The target is epidermal growth factor receptor substrate 15-like 1 from Mirini, possibly a single domain of it.

Target sequence: MVLDLVIRDALESVAKIKCTEPNEDQMLVKLEQERKGDVDRVRNQIDDAEREIATLNESLRDLEESLNSKTLALEEKKNQLITKSSELEAIREDAKKNDEKLAKLRERKLKACSEFSVTDVAALEDTKMKLHVCCTLTGVHFNSSDESVSSGYVANAATSQVKLFDISGLPRKEAAKKIWETIEKTTALHFV

Starting binder sequence: GERIIRFLEDLIEEVREFLRELRRLLRSPGVSPRDKRVIRIFIPLFEEYLRKLEEMVEELRRR

Computed backbone of the complex, before any changes:
């Protein structure tokens, strides 16, 4: 207000005359100026306090909004972690079951291979022995490259004779008779 | 006389046993197809040999 400036100017004017002026009028003017200065000072302090309160209230609102946002995000991440943890445990359990299945299958495969190999070797050796006996007793030898077993020879060590035979297309009985005839050609001592 | 007949009878039994073993191999799954064909040829061969031995024993017993 302009009134404080007028009072100050009046007080300065009174100061020019004050060597002769009464104390009561000067004191009243001075007190009114001090009262107005004090009122303006308090008003400014109130205005500053109101601005500060408004600023703090705005900051509090912003912090409350941030806290609520962070709280919701935290809860969502917690739920995501629980879900992901459950999925990982299910995957680990499935992997464990699959590893157990693979181990059992490998064991069964190894056992089957071992049993098959042993049985095949035993049958092969028995067959080789029996065929060797057949060849030794009769002198009959079949051509080893012939899968159809259609030709061969008879060798008689006692007579040093070797006779060839061909049984292609013959029934088993006729093939046997032809081989017998070939054996007899190598010697009569073996067969009558 | 009698010794020869016993010898032949022992041989007949050995040939019969061997034929049983050859027939068993024909039923074995571990024997190759070629080896089974060879065994199928030898079986009639030894059956004929067995028949000849049996005829020889019979002839010797008639004398």
């Amino acid at each position: 207000m302009v009134l404080d400036l007028v009072i100050r100017d009046a007080l300065e004017s009174v100061a020019k005359i004050k060597c002769t002026e009464p104390n009561e009028d000067q004191m009243l003017v001075k007190l009114e100026q001090e009262r107005k200065g004090d009122v303006d000072r308090v008003r400014n302090q109130i205005d500053d306090a109101e601005r500060e309160i408004a600023t703090l209230n705005e900051s509090l609102r912003d912090l409350e909004e941030s806290l609520n946002s962070k709280t919701l995000a935290l809860e969502e991440k917690k739920n995501q972690l629980i879900t992901k943890s459950s999925e990982l445990e299910a995957i680990r359990e499935d992997a464990k079951k699959n590893d157990e299945k693979l181990a059992k299958l490998r064991e069964r495969k190894l056992k089957a291979c071992s049993e098959f190999s042993v049985t095949d070797v035993a049958a092969l050796e028995d067959t080789k022995m029996k065929l060797h006996v057949c060849c030794t007793l009769t002198g009959v030898h079949f051509n080893s490259s012939d899968e159809s077993v259609s030709s061969g020879y008879v060798a008689n060590a006692a007579t040093s004779q070797v006779k060839l035979f061909d049984i292609s297309g013959l029934p088993r009985k006729e093939a046997a008779k032809k081989i017998w005839e070939t054996i007899e050609k190598t010697t009569a001592l073996h067969f009558v | 006389g009698e010794r020869i007949i016993r010898f032949l009878e022992d041989l007949i039994e050995e040939v019969r046993e061997f034929l049983r073993e050859l027939r068993r191999l024909l039923r074995s799954p571990g024997v190759s197809p070629r080896d089974k064909r060879v065994i199928r040829i030898f079986i009639p061969l030894f059956e004929e040999y067995l028949r000849k031995l049996e005829e020889m024993v019979e002839e010797l017993r008639r004398r």

All structures and binding changes described here are computed predictions, not measurements.

The first mutant carries Phe42Tyr, in helix 2 of the binder, where the phenylalanine lies against target Leu131, Cys134, Val140 and Phe142. The substitution is predicted to destabilize the complex, and the starting design remains the current lead. No reliable binding pose emerges, possibly because this nonpolar pocket cannot accommodate the added hydroxyl.

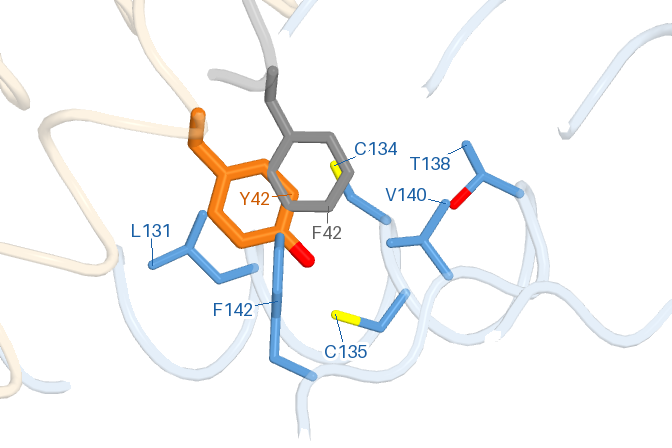
Phe42Tyr among target Leu131, Cys134, Val140 and Phe142, with the old side chain gray, the new one orange and target residues blue. Each close-up shows one of several predicted models, with close polar atoms joined by dashes; the text counts only contacts that most of the models share.

Glu48Lys reverses the charge of a helix 2 residue that only grazes target Trp180. Predicted binding is essentially unchanged, and the substitution is not kept. The lysine rests on Trp180, but losses elsewhere may offset this, including the salt bridge from binder Lys52 to target Glu184.

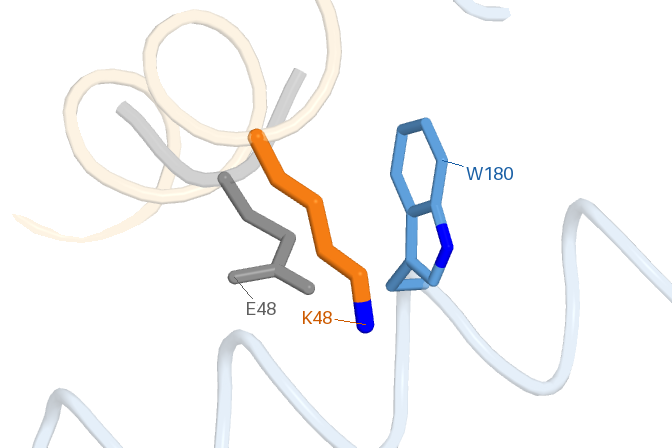
Glu48Lys beside target Trp180.

The next mutant combines Phe42Leu, Phe46Leu and Lys52Ala. In the current lead, Phe42 fills its pocket, Phe46 meets target Cys134, Leu137 and Thr138, and Lys52 pairs with target Glu184. The modelled interface deteriorates, so all three are dropped. The binder cannot be placed with confidence. Leucines may leave gaps where the rings sat, though the effects of the three substitutions cannot be separated.

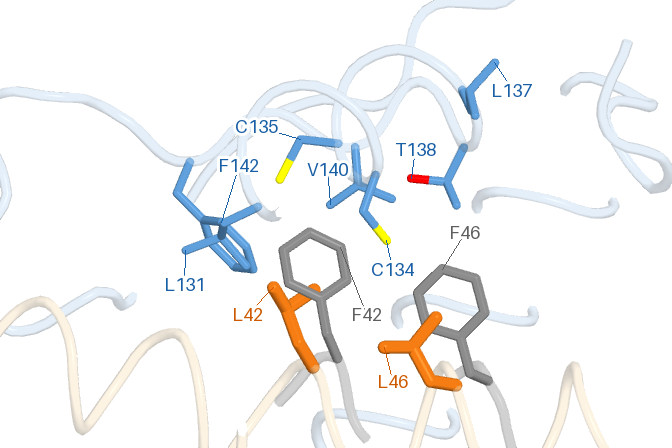
Phe42Leu and Phe46Leu near target Leu131, Cys134, Leu137, Thr138 and Phe142.

Leu25Phe enlarges a helix 1 side chain that sits against target Thr127 and Lys130. This mutant is predicted to bind worse and is set aside. Its pose is uncertain, but a rigid ring may be too bulky to lie against the target helix here.

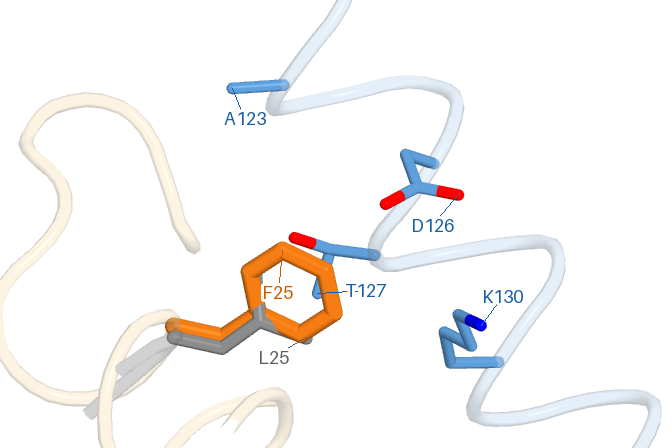
Leu25Phe near target Ala123, Asp126, Thr127 and Lys130.

Ile41Leu, Phe46Arg and Lys52Ile come together. Binder Ile41 touches target Phe142, Val149 and Ile167, while Phe46 and Lys52 have the partners described above. The combination is predicted to destabilize the complex and is discarded. No dependable pose is found. Placing a charge on the largely nonpolar patch under position 46 is a plausible cause, although it is not tested alone.

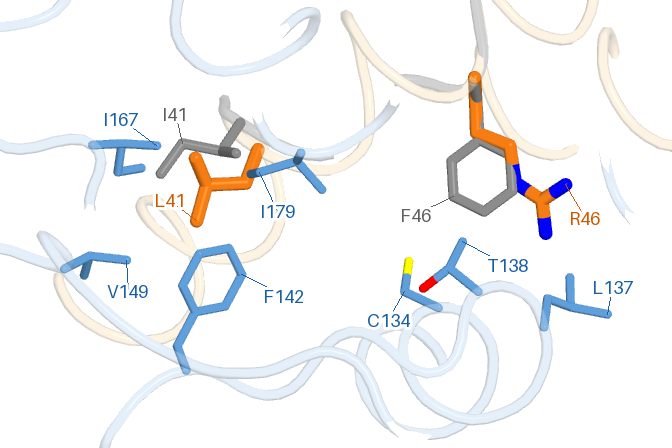
Ile41Leu and Phe46Arg, laid onto the earlier design's pose, with target Cys134, Leu137, Thr138, Phe142 and Val149.

Leu45Ala, Glu48Gly and Lys52His alter successive turns of helix 2. The leucine nestles among target Ala176, Ile179, Trp180 and Ile183, the glutamate skims Trp180, and the lysine reaches Glu184. Predicted binding is worse, and the current lead stands. The binder's position is again unresolved. Alanine may leave a hydrophobic cavity unfilled, and glycine tends to loosen helices.

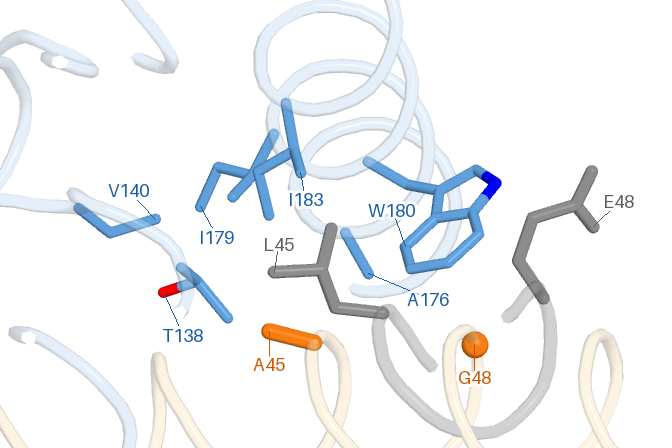
Leu45Ala and Glu48Gly near target Ala176, Ile179, Trp180 and Ile183.

Met56Tyr replaces a residue farther along helix 2 that has no lasting contact with the target. The modelled interface is about as good as before, and methionine stays. Tyrosine finds no steady partner either, which probably explains the indifference.

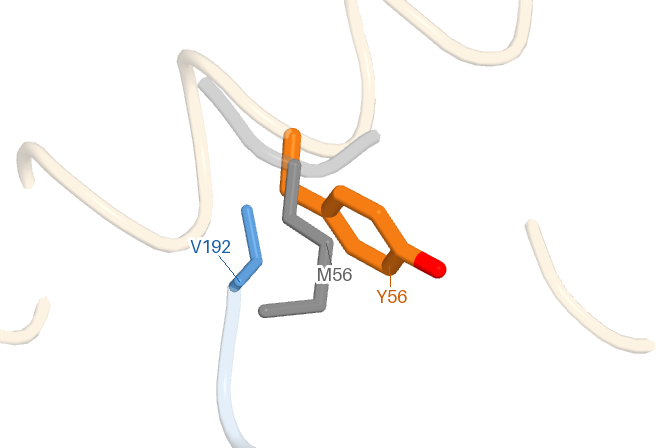
Met56Tyr with target Val192.

Another mutant brings Phe18Tyr in helix 1 together with Arg34Val and Val38Trp in helix 2. Phe18 lies on target Lys130, Val133 and Cys134. Arg34 hydrogen-bonds to the backbone of target Asn143 and Asp146, and Val38 contacts target Leu131, Phe142 and Val149. Predicted binding changes little, so none is retained. The binder shifts, with Tyr18 hydrogen-bonding to the backbone of target Thr127, Val34 disengaging, and Trp38 touching Phe142 and Val149 but not Leu131. Binder Arg24 also swaps its salt bridge from target Asp126 to Asp120. Gains and losses appear to balance.

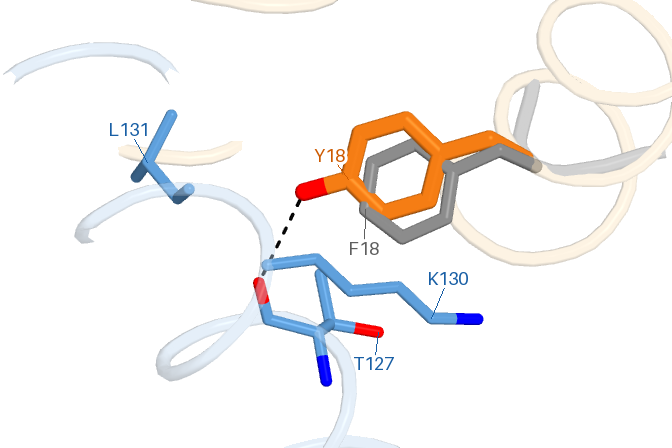
Phe18Tyr, with the old binder laid onto the new pose, near target Thr127, Lys130 and Leu131.

Pro44Asp replaces a proline within helix 2 that touches target Ala176. The modelled interface improves, and this mutant becomes the current lead. Asp44 forms a salt bridge with target Arg172, and binder Arg40 no longer crowds that same positive residue. The complementary charge is the likely benefit, and removing proline may also steady the helix.

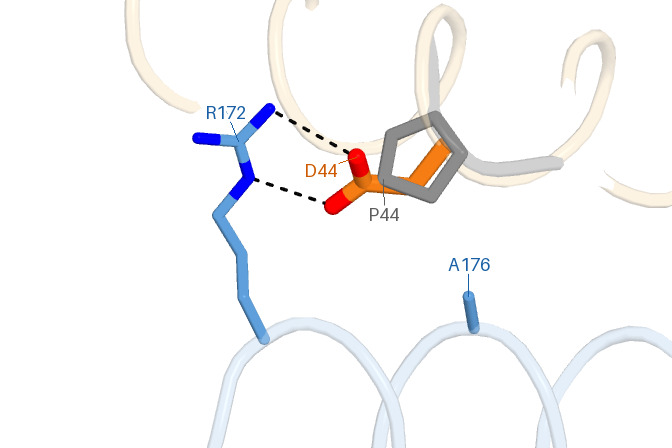
Pro44Asp beside target Arg172 and Ala176.

Val38Met, Leu45Ile and Tyr49His follow. The valine sits on target Leu131, Phe142 and Val149, the leucine on Ala176, Ile179 and Trp180, and the tyrosine on Trp180. Together they are predicted to be roughly neutral and are not adopted. Each new side chain packs against the same partners, suggesting some tolerance at these sites, while binder Arg40 returns to target Arg172.

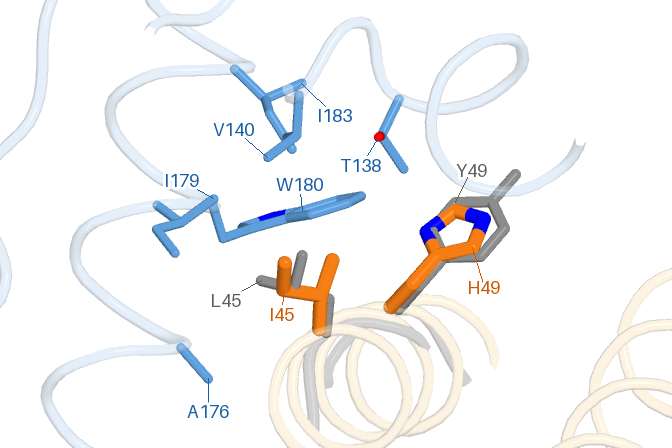
Leu45Ile and Tyr49His near target Ala176, Ile179, Trp180 and Ile183.

Val38Met is then combined with Arg37Lys and Glu48Ile. In the current lead, Val38 has the same packing as before, Arg37 hydrogen-bonds to the backbone of target Glu147 and touches Val149, and Glu48 rests on target Trp180. This mutant is predicted to bind better, and all three substitutions are carried forward. Lys37 bonds to the backbone of target Ser148 instead, Met38 keeps the valine's partners, and Ile48 covers both Ala176 and Trp180. A nonpolar residue plausibly suits that surface better than glutamate, but no single substitution can be credited.

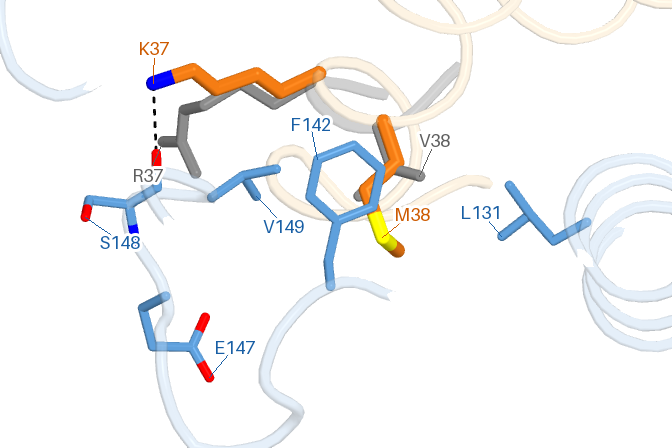
Val38Met and Arg37Lys near target Leu131, Phe142, Glu147, Ser148 and Val149.

Met38Ile, Ile41Leu and Arg63Ser affect the methionine on target Leu131, Phe142 and Val149, its neighbor on Phe142, and the binder's C-terminal residue, which has no steady partner. There is no clear predicted change, and the current lead is kept. Ile38 and Leu41 preserve their predecessors' contacts and Ser63 stays free, so the two interface sites seem to accept a range of aliphatic shapes.

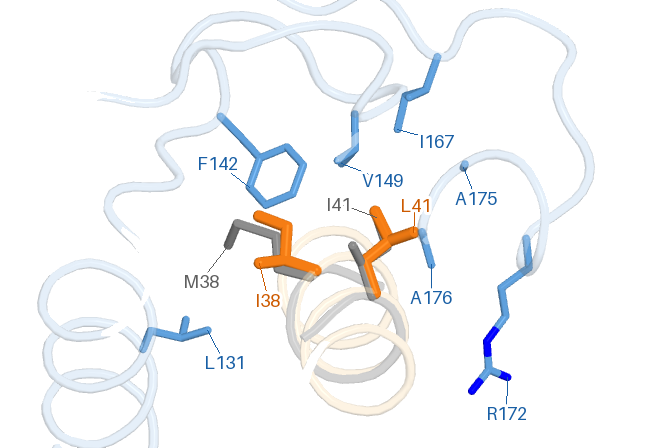
Ile41Leu and Met38Ile near target Leu131, Phe142, Val149 and Ile167.

Leu50Ile changes a helix 2 residue that does not consistently reach the target. The complex is predicted to be about equally stable, and leucine stays. Isoleucine also remains out of contact, so this conservative swap probably has little to act on.

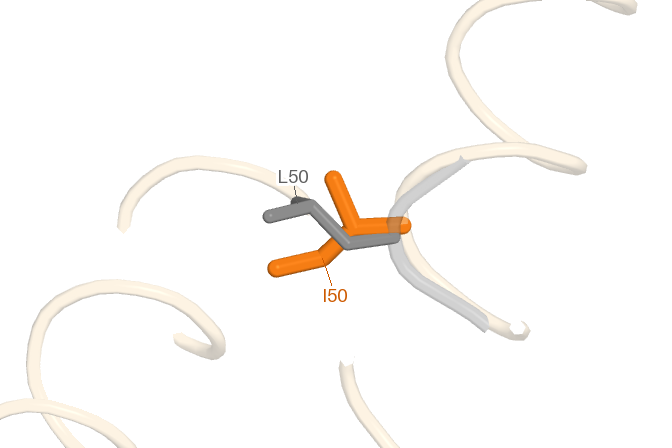
Leu50Ile, with no target residue close enough to draw.

Gly30Val adds a side chain in the loop between the binder's helices, where glycine only brushes target Asp120, Ala123 and Leu124. The substitution is predicted to stabilize the complex and joins the current lead. Val30 packs against Asp120 and Leu124, probably extending the interface across space that glycine left empty.

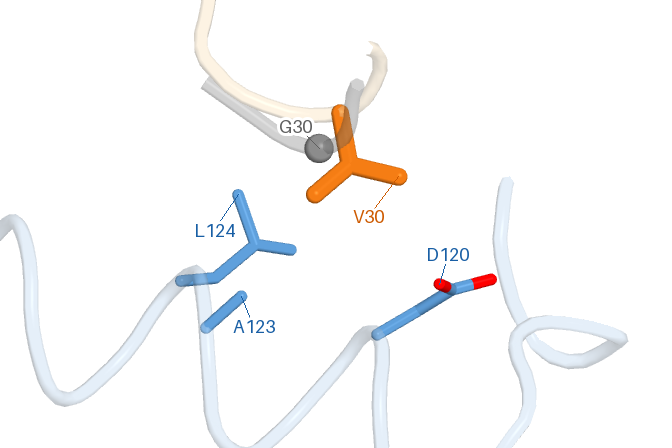
Gly30Val beside target Asp120, Ala123 and Leu124.

Lys52Arg replaces a lysine that now lies on target Trp180. The modelled interface holds about level, so lysine is retained. Arginine restores the salt bridge to target Glu184, but binder Asp44 loses touch with target Ala176, and binder Phe46 with target Leu137. The ion pair may be worth little, consistent with its loss in the neutral Glu48Lys mutant.

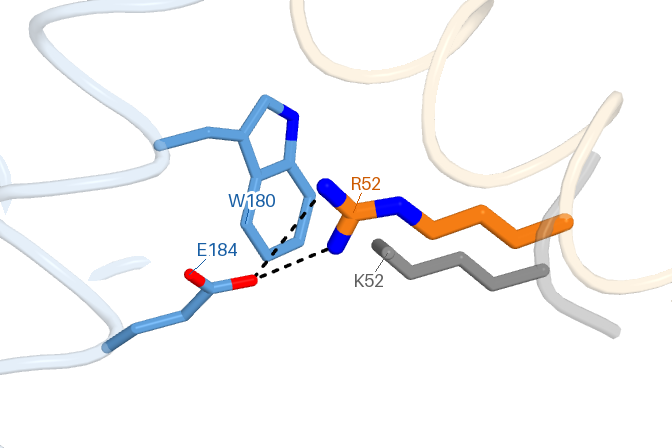
Lys52Arg with target Trp180 and Glu184.

Leu22Met, Ile39Met and Leu45Ile span both binder helices. Leu22 contacts target Lys130 and Cys134, Ile39 contacts Leu131, and Leu45 contacts Ala176, Ile179 and Trp180. The modelled interface improves, making this the current lead. Met22 and Ile45 keep the same partners, while Met39 additionally reaches target Thr127. Binder Leu25 moves from target Lys130 toward Ala123 and Asp126, and binder Arg24 is no longer near the like charge of Lys130. A closer fit along this target helix may be responsible, though the individual contributions are unknown.

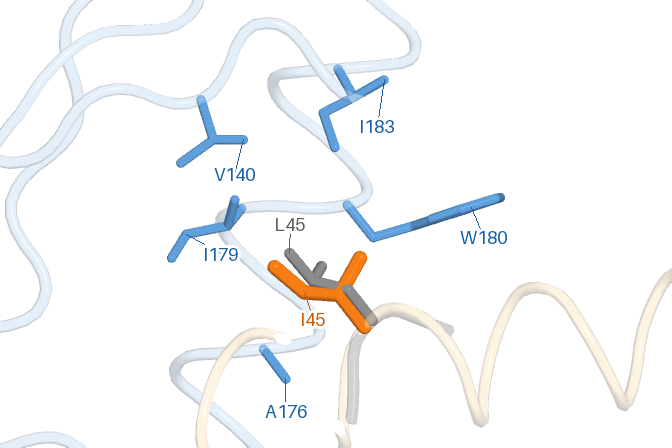
Leu45Ile among target Val140, Ala176, Ile179, Trp180 and Ile183.

Arg40Tyr replaces the binder arginine that lies against the like charge of target Arg172. Predicted binding barely moves, and the substitution is not taken up. Tyrosine still packs on Arg172, so the repulsion it removes is probably minor, perhaps because binder Asp44 is nearby.

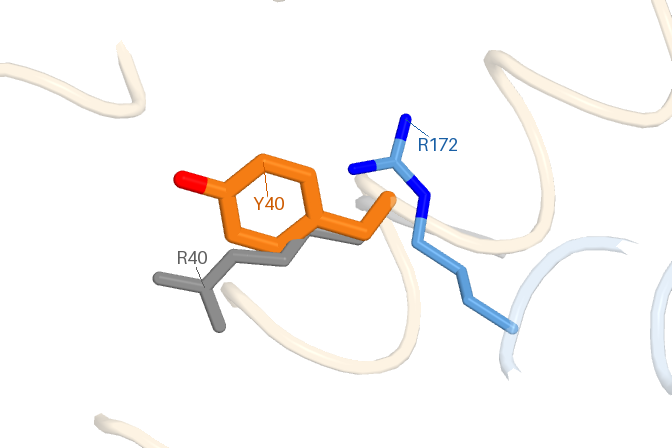
Arg40Tyr beside target Arg172.

The best design carries Leu22Met, Gly30Val, Arg37Lys, Val38Met, Ile39Met, Pro44Asp, Leu45Ile and Glu48Ile. It is predicted to bind far better than the starting design, with a confidently modelled interface.

Final binder sequence: GERIIRFLEDLIEEVREFLREMRRLLRSPVVSPRDKKMMRIFIDIFEIYLRKLEEMVEELRRR

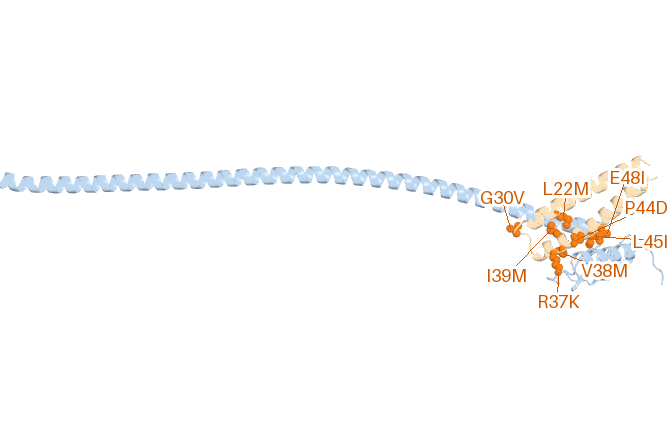
The final complex, with the target pale blue, the binder pale orange and side chains that differ from the start shown as orange spheres.

The predictions favor a binder with a nonpolar core along helix 2. Phe42 belongs in the pocket around target Leu131, Cys134, Val140 and Phe142, with Phe46 beside it on Cys134 and Thr138. Medium-sized hydrophobic side chains suit binder positions 38, 39 and 41, facing target Leu131, Phe142 and Val149, and positions 45 and 48, facing Ala176 and Trp180. In helix 1, Phe18 and Met22 cover target Lys130 and Cys134.

At the edges, the predictions favor aspartate at binder position 44, which pairs with target Arg172 and Lys173 in the final design, and a small hydrophobic residue at position 30, near target Leu124. Binder Arg34 and Lys37 supply hydrogen bonds to the backbone of the target loop from Asn143 to Ser148. The substitutions tried at positions 40, 50 and 56 offer no predicted gain, nor does restoring the salt bridge from position 52.

The predictions argue most directly against tyrosine at binder position 42 and phenylalanine at 25. Shrinking residues 42, 45 or 46, or placing a charge at 46, also looks unfavorable, although that evidence comes only from combined substitutions.